# Tuning a nanobody against a bacterial acyl-CoA thioesterase

A patch of β-strands and loops that mixes charged side chains, exposed leucines and backbone hydrogen-bonding groups asks a binder to cover greasy surface without stranding polar atoms. Such was the site on this bacterial YbgC/FadM family acyl-CoA thioesterase. Every structure and effect described here came from computational prediction, not measurement.

Target sequence: MYSQTHLHSVQIYYEDTDHSGSVYYANYLRYFERAREHMFGVNLLVQLQKEKGIGFVVYKLDVTYKAAAHYGDTLEIQTTPKRESDYRLVISQNVVRPSDDTLVVLGSVQLAAVNADGVLVSLPV

Starting nanobody: QVQLVESGGGLVQAGGSLRLSCAASGFDVDNARIAWYRQAPGKEREWVAAIRLSDGETKYADSVKGRFTISRDNAKNTVYLQMNSLKPEDTAVYYCYVLLDNEYWGQGTQVTVSA

Predicted complex (target, then binder):
């Protein structure tokens, strides 16, 4: 998992766009989250919650919007995890439009793990 | 640290050819997508071509299709841009580029195509 880049494809529909015709900026965070779930595996995430009450939370986001995306675009979310410490997972998440090789979004996401009581725990991965 | 080092630029007459090289190090080059961009004086930097080093898949800007060929030598961690049928409009500084946790650019190599 660590230092490998995981790819997730997103098709842009009308519902993803705002009045300007561009993808609404906050939707990229939803695409990032789906990409992380595919990287971890949904079954692992279910198991962590059921057996240990552990989930991941976003501690910090750093996002730079480099270009717009539009209805009909297909985007590629590139996700690369790095274990920063026993408590902090830093993830590079970029959005590219492969049709014209455009960088759409440059992102960095920091995750922490919490238990059912909301207390910080060491990373389960 | 990530390094991209371009070479092979120079002065050439219209209709001529040049081959640019980009030597890459400091990251997992075998799984990267490396691109060439160019910037003419007074213009924005524009994408030219890209290659995915794992399988050799290539893409080109419309303005260079049929004239430029991007290729790789994975043993040398080097990407090439073969530029044929050069036009004065191809005059620019050519940059090697990779997207990892951030954007990384080489220093650039000047290509000048005289009429």
């Amino acid at each position: 998992m660590y230092s490998q880049t995981h790819l997730h494809s997103v098709q842009i529909y009308y519902e993803d766009t705002d009045h300007s015709g561009s993808v609404y900026y906050a939707n990229y965070l939803r695409y990032f989250e789906r990409a992380r779930e595919h990287m971890f595996g949904v079954n692992l995430l279910v198991q962590l919650q059921k057996e240990k009450g552990i989930g991941f939370v976003v501690y910090k986001l750093d996002v730079t919007y480099k270009a717009a995306a539009h209805y009909g675009d297909t985007l590629e979310i590139q996700t690369t995890p790095k274990r920063e410490s026993d408590y902090r997972l830093v993830i590079s998440q970029n959005v590219v439009r492969p049709s014209d090789d455009t960088l759409v979004v440059l992102g960095s996401v920091q995750l922490a793990a919490v238990n059912a009581d909301g207390v910080l725990v060491s990373l389960p991965v | 640290q990530v390094q991209l080092v371009e070479s092979g630029g120079g002065l050439v007459q219209a209709g001529g050819s040049l081959r640019l090289s980009c030597a890459a190090s400091g990251f997992d080059v075998d799984n990267a997508r490396i691109a060439w961009y160019r910037q003419a004086p007074g213009k924005e930097r524009e994408w030219v071509a890209a290659i995915r080093l794992s399988d050799g898949e290539t893409k080109y800007a419309d303005s260079v299709k049929g004239r430029f060929t991007i290729s790789r030598d994975n043993a040398k961690n080097t990407v090439y841009l073969q530029m044929n049928s050069l036009k004065p409009e191809d005059t620019a500084v050519y940059y090697c580029y990779v997207l990892l946790d951030n954007e990384y650019w080489g220093q650039g190599t000047q290509v000048t195509v005289s009429a």

Numbering runs sequentially along each chain, not by an antibody scheme. Mutations always refer to the nanobody, and each variant was built on and compared with the template, the best design up to that point.

## The contacts around the target's Pro98 and Asn94

Predicted binding under Ala50 to Asn and Leu100 to His was impaired. Ala50, in CDR2, had grazed the target's Asp101, while Leu100, in CDR3, had made a backbone hydrogen bond to the target's Asn94. The variant could not be placed reliably, leaving the cause unclear.

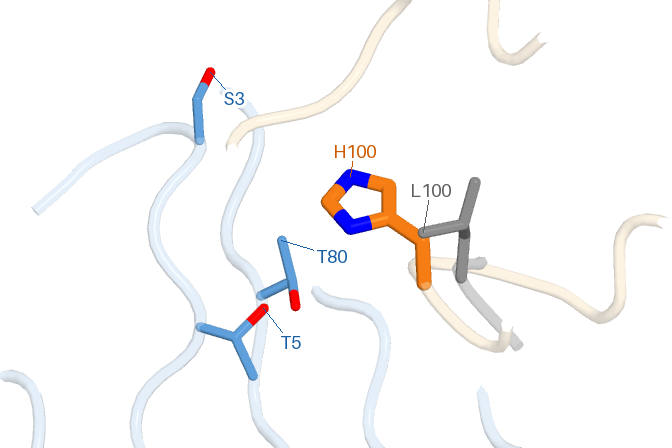
Leu100 to His beside the target's Ser3, Thr5 and Thr80, with the old side chain gray, the new one orange and target residues blue. In every panel, a dashed line is a polar contact in that particular model; some don't hold up in repeat predictions, and the text doesn't count them.

Benchmarked against the template, the variant with Asp28 to Thr, Lys59 to Trp and Asp101 to Ala ranked higher for predicted binding. Position 28 stayed out of steady contact. In CDR2, Trp59 replaced lysine's hydrogen bond to the target's Pro98 backbone with packing against that proline, a natural partner for an aromatic ring. Ala101 shed a charge beside the target's Ser92 and Leu106 and also brushed its Asn94.

The nanobody's Arg33 gained packing and a hydrogen bond at the target's Pro98, and its Tyr37 bonded to the target's Asp101 backbone as Trp47 lost its hydrogen bond to that residue. Credit could not be divided, and all three mutations entered the template.

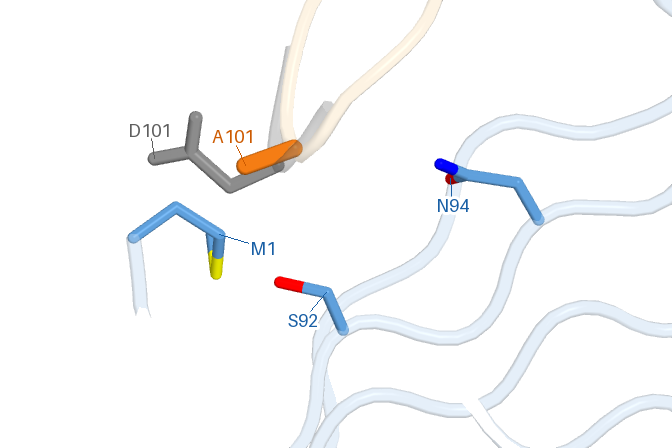
Asp101 to Ala near the target's Met1, Ser92 and Asn94.

## The strand face and its acidic neighbors

With Arg52 to Lys and Leu99 to Phe applied, expected binding was sharply reduced, and no dependable pose emerged. Arg52, in CDR2, had lain against the target's Leu7 and formed a salt bridge with its Glu76; Leu99, in CDR3, had rested on the target's Asn94 and Leu103. Lysine keeps the charge but lacks arginine's flat guanidinium group, and phenylalanine may have been too bulky.

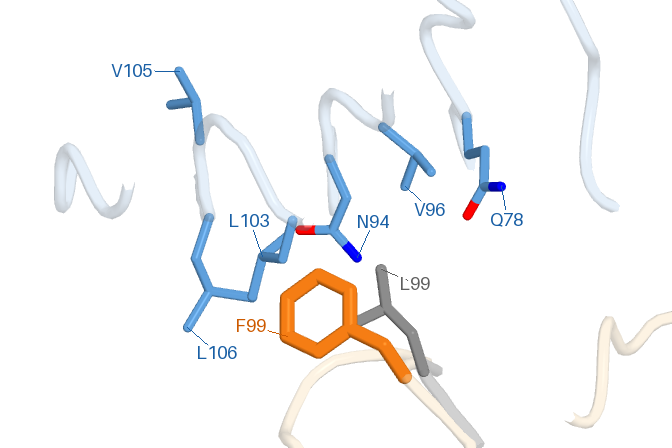
Leu99 to Phe, overlaid on the earlier pose, near the target's Asn94, Val96 and Leu103.

Computationally, the nanobody carrying Asn31 to Tyr, Arg33 to Gln and Leu99 to Gly bound far less favorably, with no trustworthy placement. In CDR1, Asn31 had bonded to the target's Thr5 backbone and packed against its Thr5 and Leu7, while Arg33 had paired with its Asp101. Glutamine cannot form that salt bridge, and glycine offers no side chain for packing.

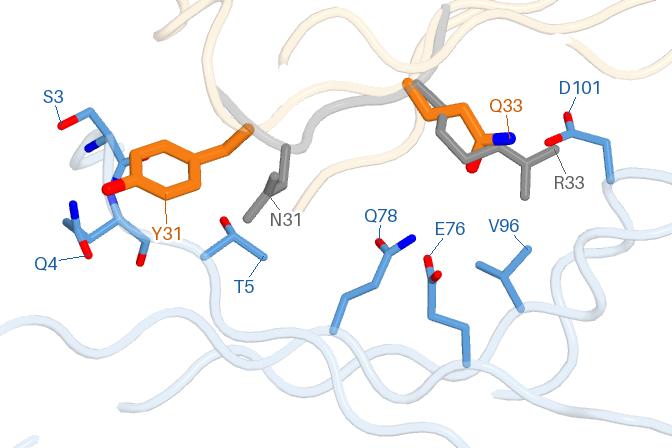
Arg33 to Gln and Asn31 to Tyr, overlaid on the earlier pose, near the target's Thr5, Glu76 and Asp101.

Modelled binding under Thr58 to Ile and Ala101 to Glu was severely impaired, and the pose became uncertain. Thr58 had made no lasting contact, so suspicion fell on the larger, charged side chain now beside the target's Leu106.

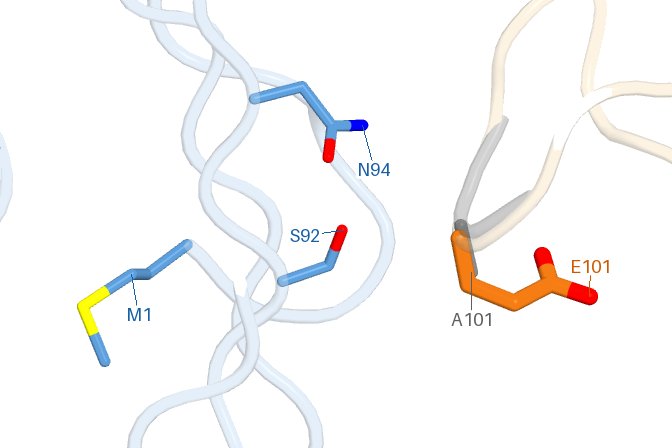
Ala101 to Glu near the target's Ser92 and Asn94.

The variant with Leu100 to Phe, Ala101 to Val and Glu103 to Asn ranked far below the template for predicted binding and could not be positioned with confidence. It added bulk to CDR3 where the loop met the target's Asn94. It also removed the charge of Glu103, which had paired with the target's Lys66 and lain against its Leu103.

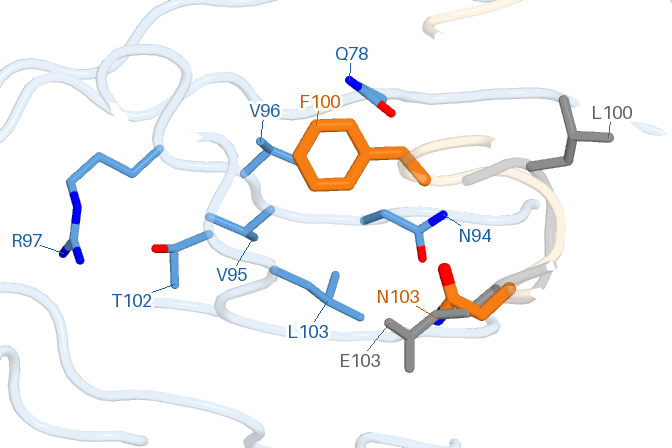
Leu100 to Phe and Glu103 to Asn, overlaid on the earlier pose, near the target's Asn94 and Leu103.

With Arg33 to Asn and Leu99 to Ile applied, expected binding fell steeply, leaving no credible pose. Short, neutral asparagine could hardly replace arginine's reach to the target's Pro98 and Asp101. Isoleucine's different branching may also have mattered.

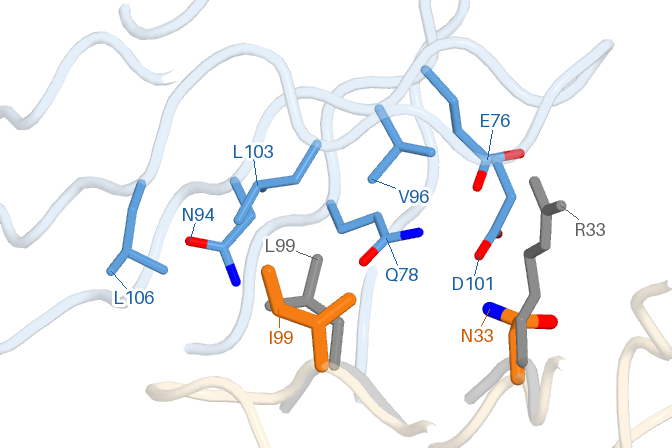
Arg33 to Asn and Leu99 to Ile, overlaid on the earlier pose, near the target's Asn94, Asp101 and Leu103.

Computationally, the nanobody carrying Asp30 to Glu and Ala50 to Val bound much less favorably, without a settled placement. Asp30 had hydrogen-bonded to the target's Thr5 backbone, and Ala50 had sat just within reach of its Asp101. Both replacements were larger, which suggested little spare room at one or both positions.

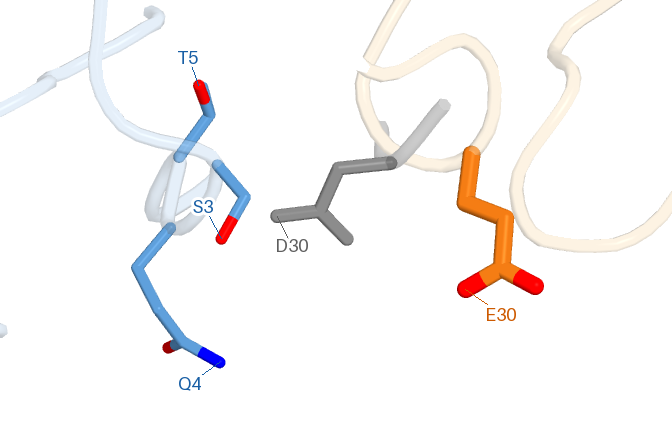
Asp30 to Glu, overlaid on the earlier pose, near the target's Ser3, Gln4 and Thr5.

## The rim and the target's Thr5

Predicted binding under Asp55 to Asn and Asn102 to Ser was improved. Neither position touched the target steadily before or after, so the contacts offered no explanation. Both mutations joined the template.

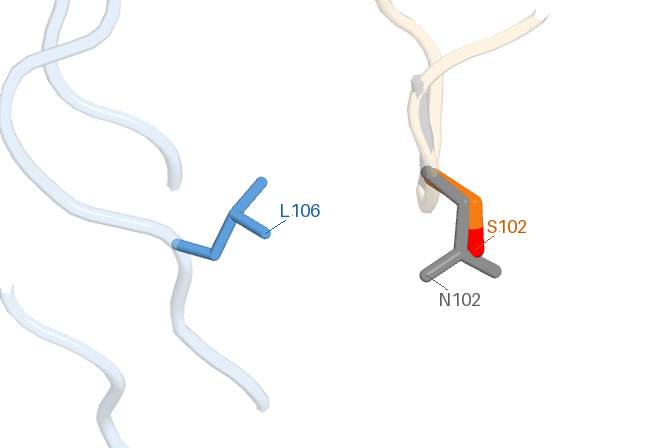
Asn102 to Ser near the target's Leu106.

Benchmarked against this template, the variant with Ala32 to Ser and Leu100 to His ranked higher for predicted binding. Ser32 and His100 both came into light contact with the target's Thr5, a plausible neighbor for polar side chains. The backbone hydrogen bond to the target's Asn94 passed from position 100 to Ala101, suggesting a small shift of CDR3. Both mutations were carried forward. His100 had earlier lost alongside Asn50, a reminder that a variant's result need not apply to each of its mutations.

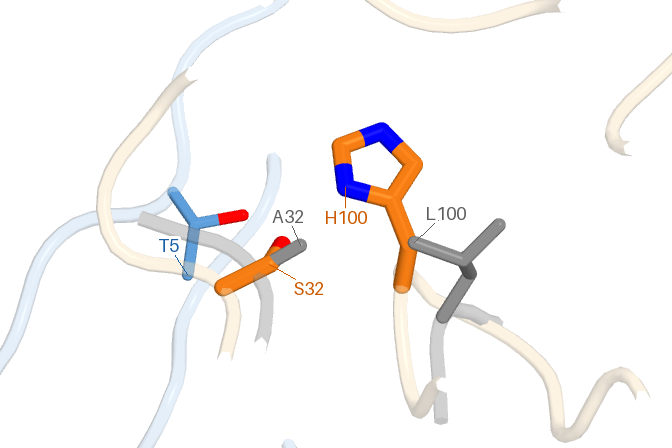
Leu100 to His and Ala32 to Ser beside the target's Thr5.

## CDR2 and the target's Asp101 loop

With Asp30 to Phe, Ala50 to Asn and His100 to Leu applied, expected binding dropped markedly. Phe30 gave up the hydrogen bond to the target's Thr5, and Leu100 took back the bond to its Asn94 from Ala101. Asn50 bonded to the target's Asp101 and Pro98 backbone, but Arg33 lost its own bond to that backbone while gaining a salt bridge with the target's Glu76.

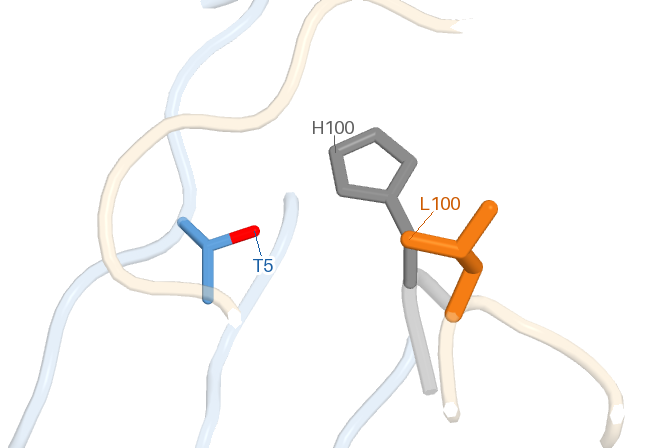
His100 to Leu beside the target's Thr5.

Computationally, the nanobody carrying Ala50 to Asn, Ser54 to Asp and Ser102 to Asn bound far less favorably. Positions 54 and 102 remained out of steady contact. Asn50 bonded to the target's Asp101, while Arg33 traded its salt bridge there for the target's Glu76 and lost its Pro98 hydrogen bond. Asp30 also lost its bond to the target's Thr5.

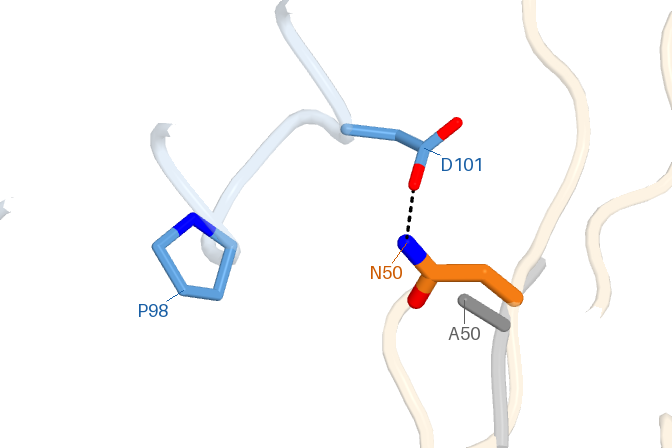
Ala50 to Asn near the target's Pro98 and Asp101.

Modelled binding under Ala50 to Asn, His100 to Leu and Ser102 to Asn was greatly impaired. Asn50 again engaged the target's Asp101, and Arg33 again lost its bond to the target's Pro98. Leu100 displaced Ala101 as the partner of the target's Asn94. Added packing of Leu99 against the target's Leu103 evidently did not compensate.

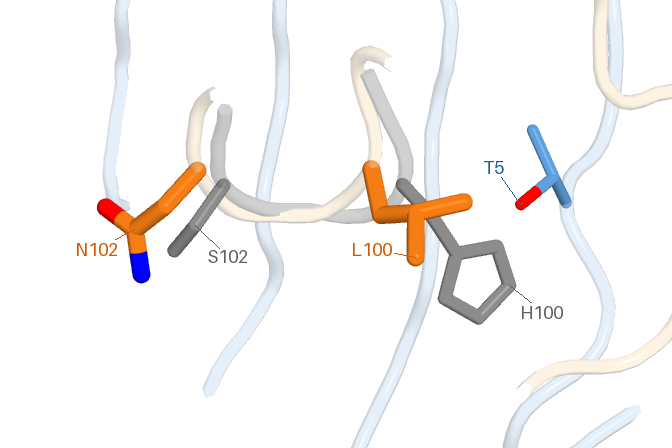
His100 to Leu and Ser102 to Asn, with the target's Thr5.

The variant with Arg33 to Ser and Leu99 to Gln ranked far lower for predicted binding, and its position could not be established. Serine was too short and uncharged to reproduce arginine's contacts, and glutamine put a polar group where leucine had packed on the target's Asn94.

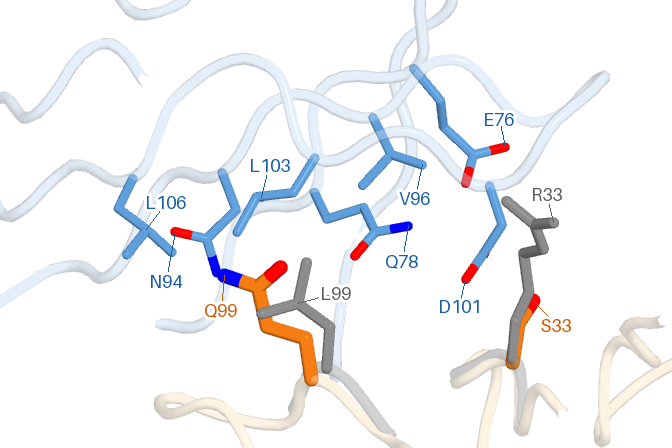
Leu99 to Gln and Arg33 to Ser, overlaid on the earlier pose, near the target's Asn94, Val96 and Asp101.

With Asp30 to Phe and Ala50 to Asn applied, expected binding was heavily reduced. Phenylalanine could not maintain the hydrogen bond to the target's Thr5. Asn50 bonded to the target's Asp101, but Arg33 lost its bond to the target's Pro98, and Arg52 no longer lay against its Leu7.

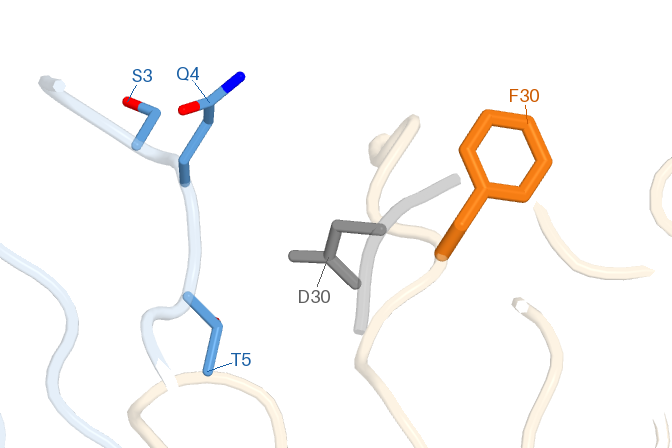
Asp30 to Phe near the target's Ser3, Gln4 and Thr5.

Computationally, the nanobody carrying only Ala50 to Asn and Ser102 to Asn bound less favorably than the template. Asn102 made no steady contact. Asn50's bond to the target's Asp101 again coincided with Arg33 losing its Pro98 bond, and the framework's Tyr37 and Trp47 lost packing on that target loop. Asn50 may therefore have disturbed better contacts than it made. The earlier variants adding Asp54 or Leu100 to this pair had suffered larger losses, implicating each of those additions.

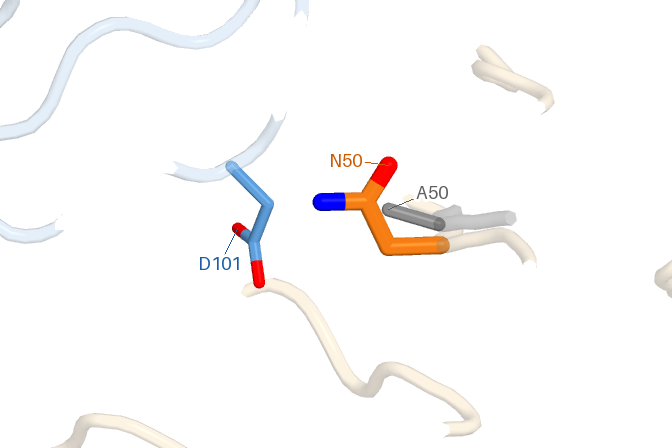
Ala50 to Asn beside the target's Asp101.

## The loops around the target's Leu7 and Thr5

Predicted binding under Asp30 to Gln, Arg52 to Ala and Tyr97 to His was badly impaired. Gln30 lost the bond to the target's Thr5, Ala52 could reach neither its Leu7 nor its Glu76, and His97 lost tyrosine's light contact with its Asp101 and Leu103. Asn31 and Arg33 also lost hydrogen bonds, and new contacts elsewhere suggested a shifted pose.

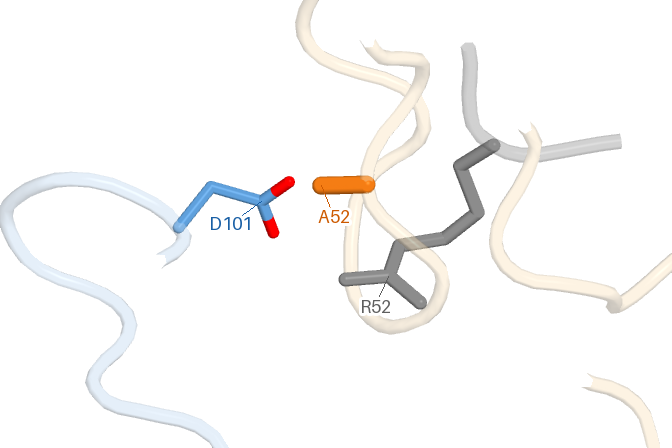
Arg52 to Ala near the target's Asp101, with the old nanobody overlaid on the new pose.

The variant with Ser54 to Asp and His100 to Leu ranked well below the template for predicted binding and yielded no reliable pose. Leucine removed the polar ring beside the target's Thr5. Ser54 had made no steady contact, though a new negative charge may have been unwelcome at a site bearing acidic residues.

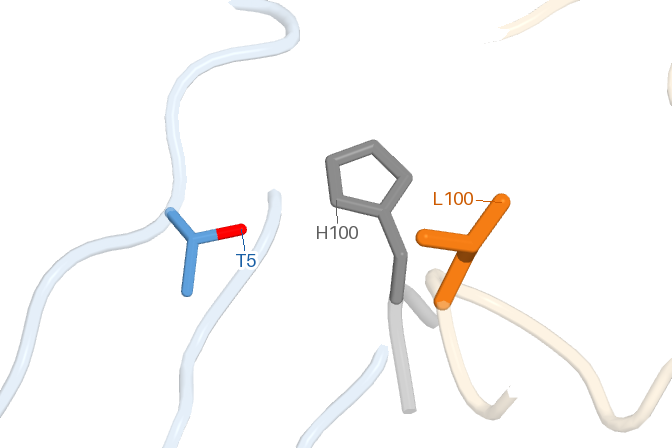
His100 to Leu with the target's Thr5.

With Arg52 to Trp, Leu99 to Glu and His100 to Thr applied, expected binding plunged, and the placement was doubtful. Tryptophan could not form a salt bridge with the target's Glu76, glutamate put a charge into a packing position, and threonine shortened the side chain that had brushed the target's Thr5.

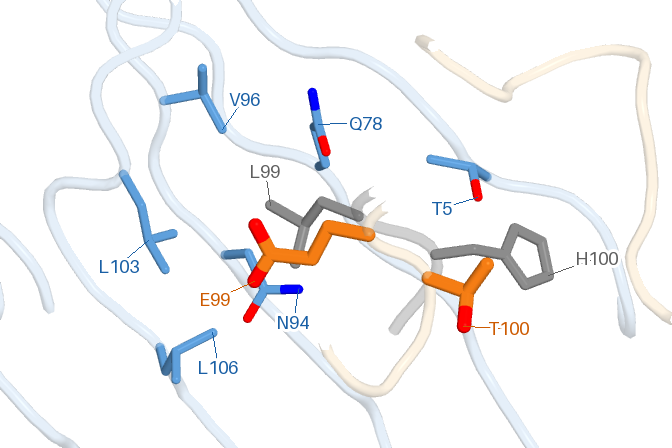
Leu99 to Glu and His100 to Thr, overlaid on the earlier pose, near the target's Thr5, Asn94 and Leu103.

## The whole interface

The best design combined Asp28 to Thr, Ala32 to Ser, Asp55 to Asn, Lys59 to Trp, Leu100 to His, Asp101 to Ala and Asn102 to Ser. Its predicted binding ranked far above the start, with a confidently modelled interface.

Final nanobody: QVQLVESGGGLVQAGGSLRLSCAASGFTVDNSRIAWYRQAPGKEREWVAAIRLSNGETWYADSVKGRFTISRDNAKNTVYLQMNSLKPEDTAVYYCYVLHASEYWGQGTQVTVSA

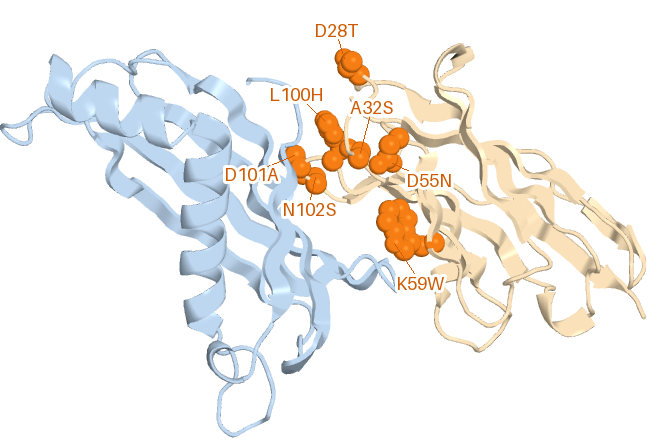
The final complex, with the target pale blue, the nanobody pale orange and the mutated side chains as orange spheres.

The predictions favored arginines at nanobody positions 33 and 52, pairing with the target's Asp101 and Glu76 and packing on its Pro98 and Leu7. They favored aromatic Tyr37, Trp47 and Trp59 around the target's Pro98 to Asp101 loop, and short, polar Asp30 and Asn31 at its Thr5. In CDR3, they favored Leu99 and a small Ala101 at the target's Asn94, His100 near its Thr5, and Glu103 against its Leu103.

They disfavored replacing either arginine, Asp30 or Leu99, enlarging Ala50 or Ala101, and adding an acid at position 54. Because mutations always came in groups, and Leu99 only ever changed alongside an arginine, these preferences remain inferences.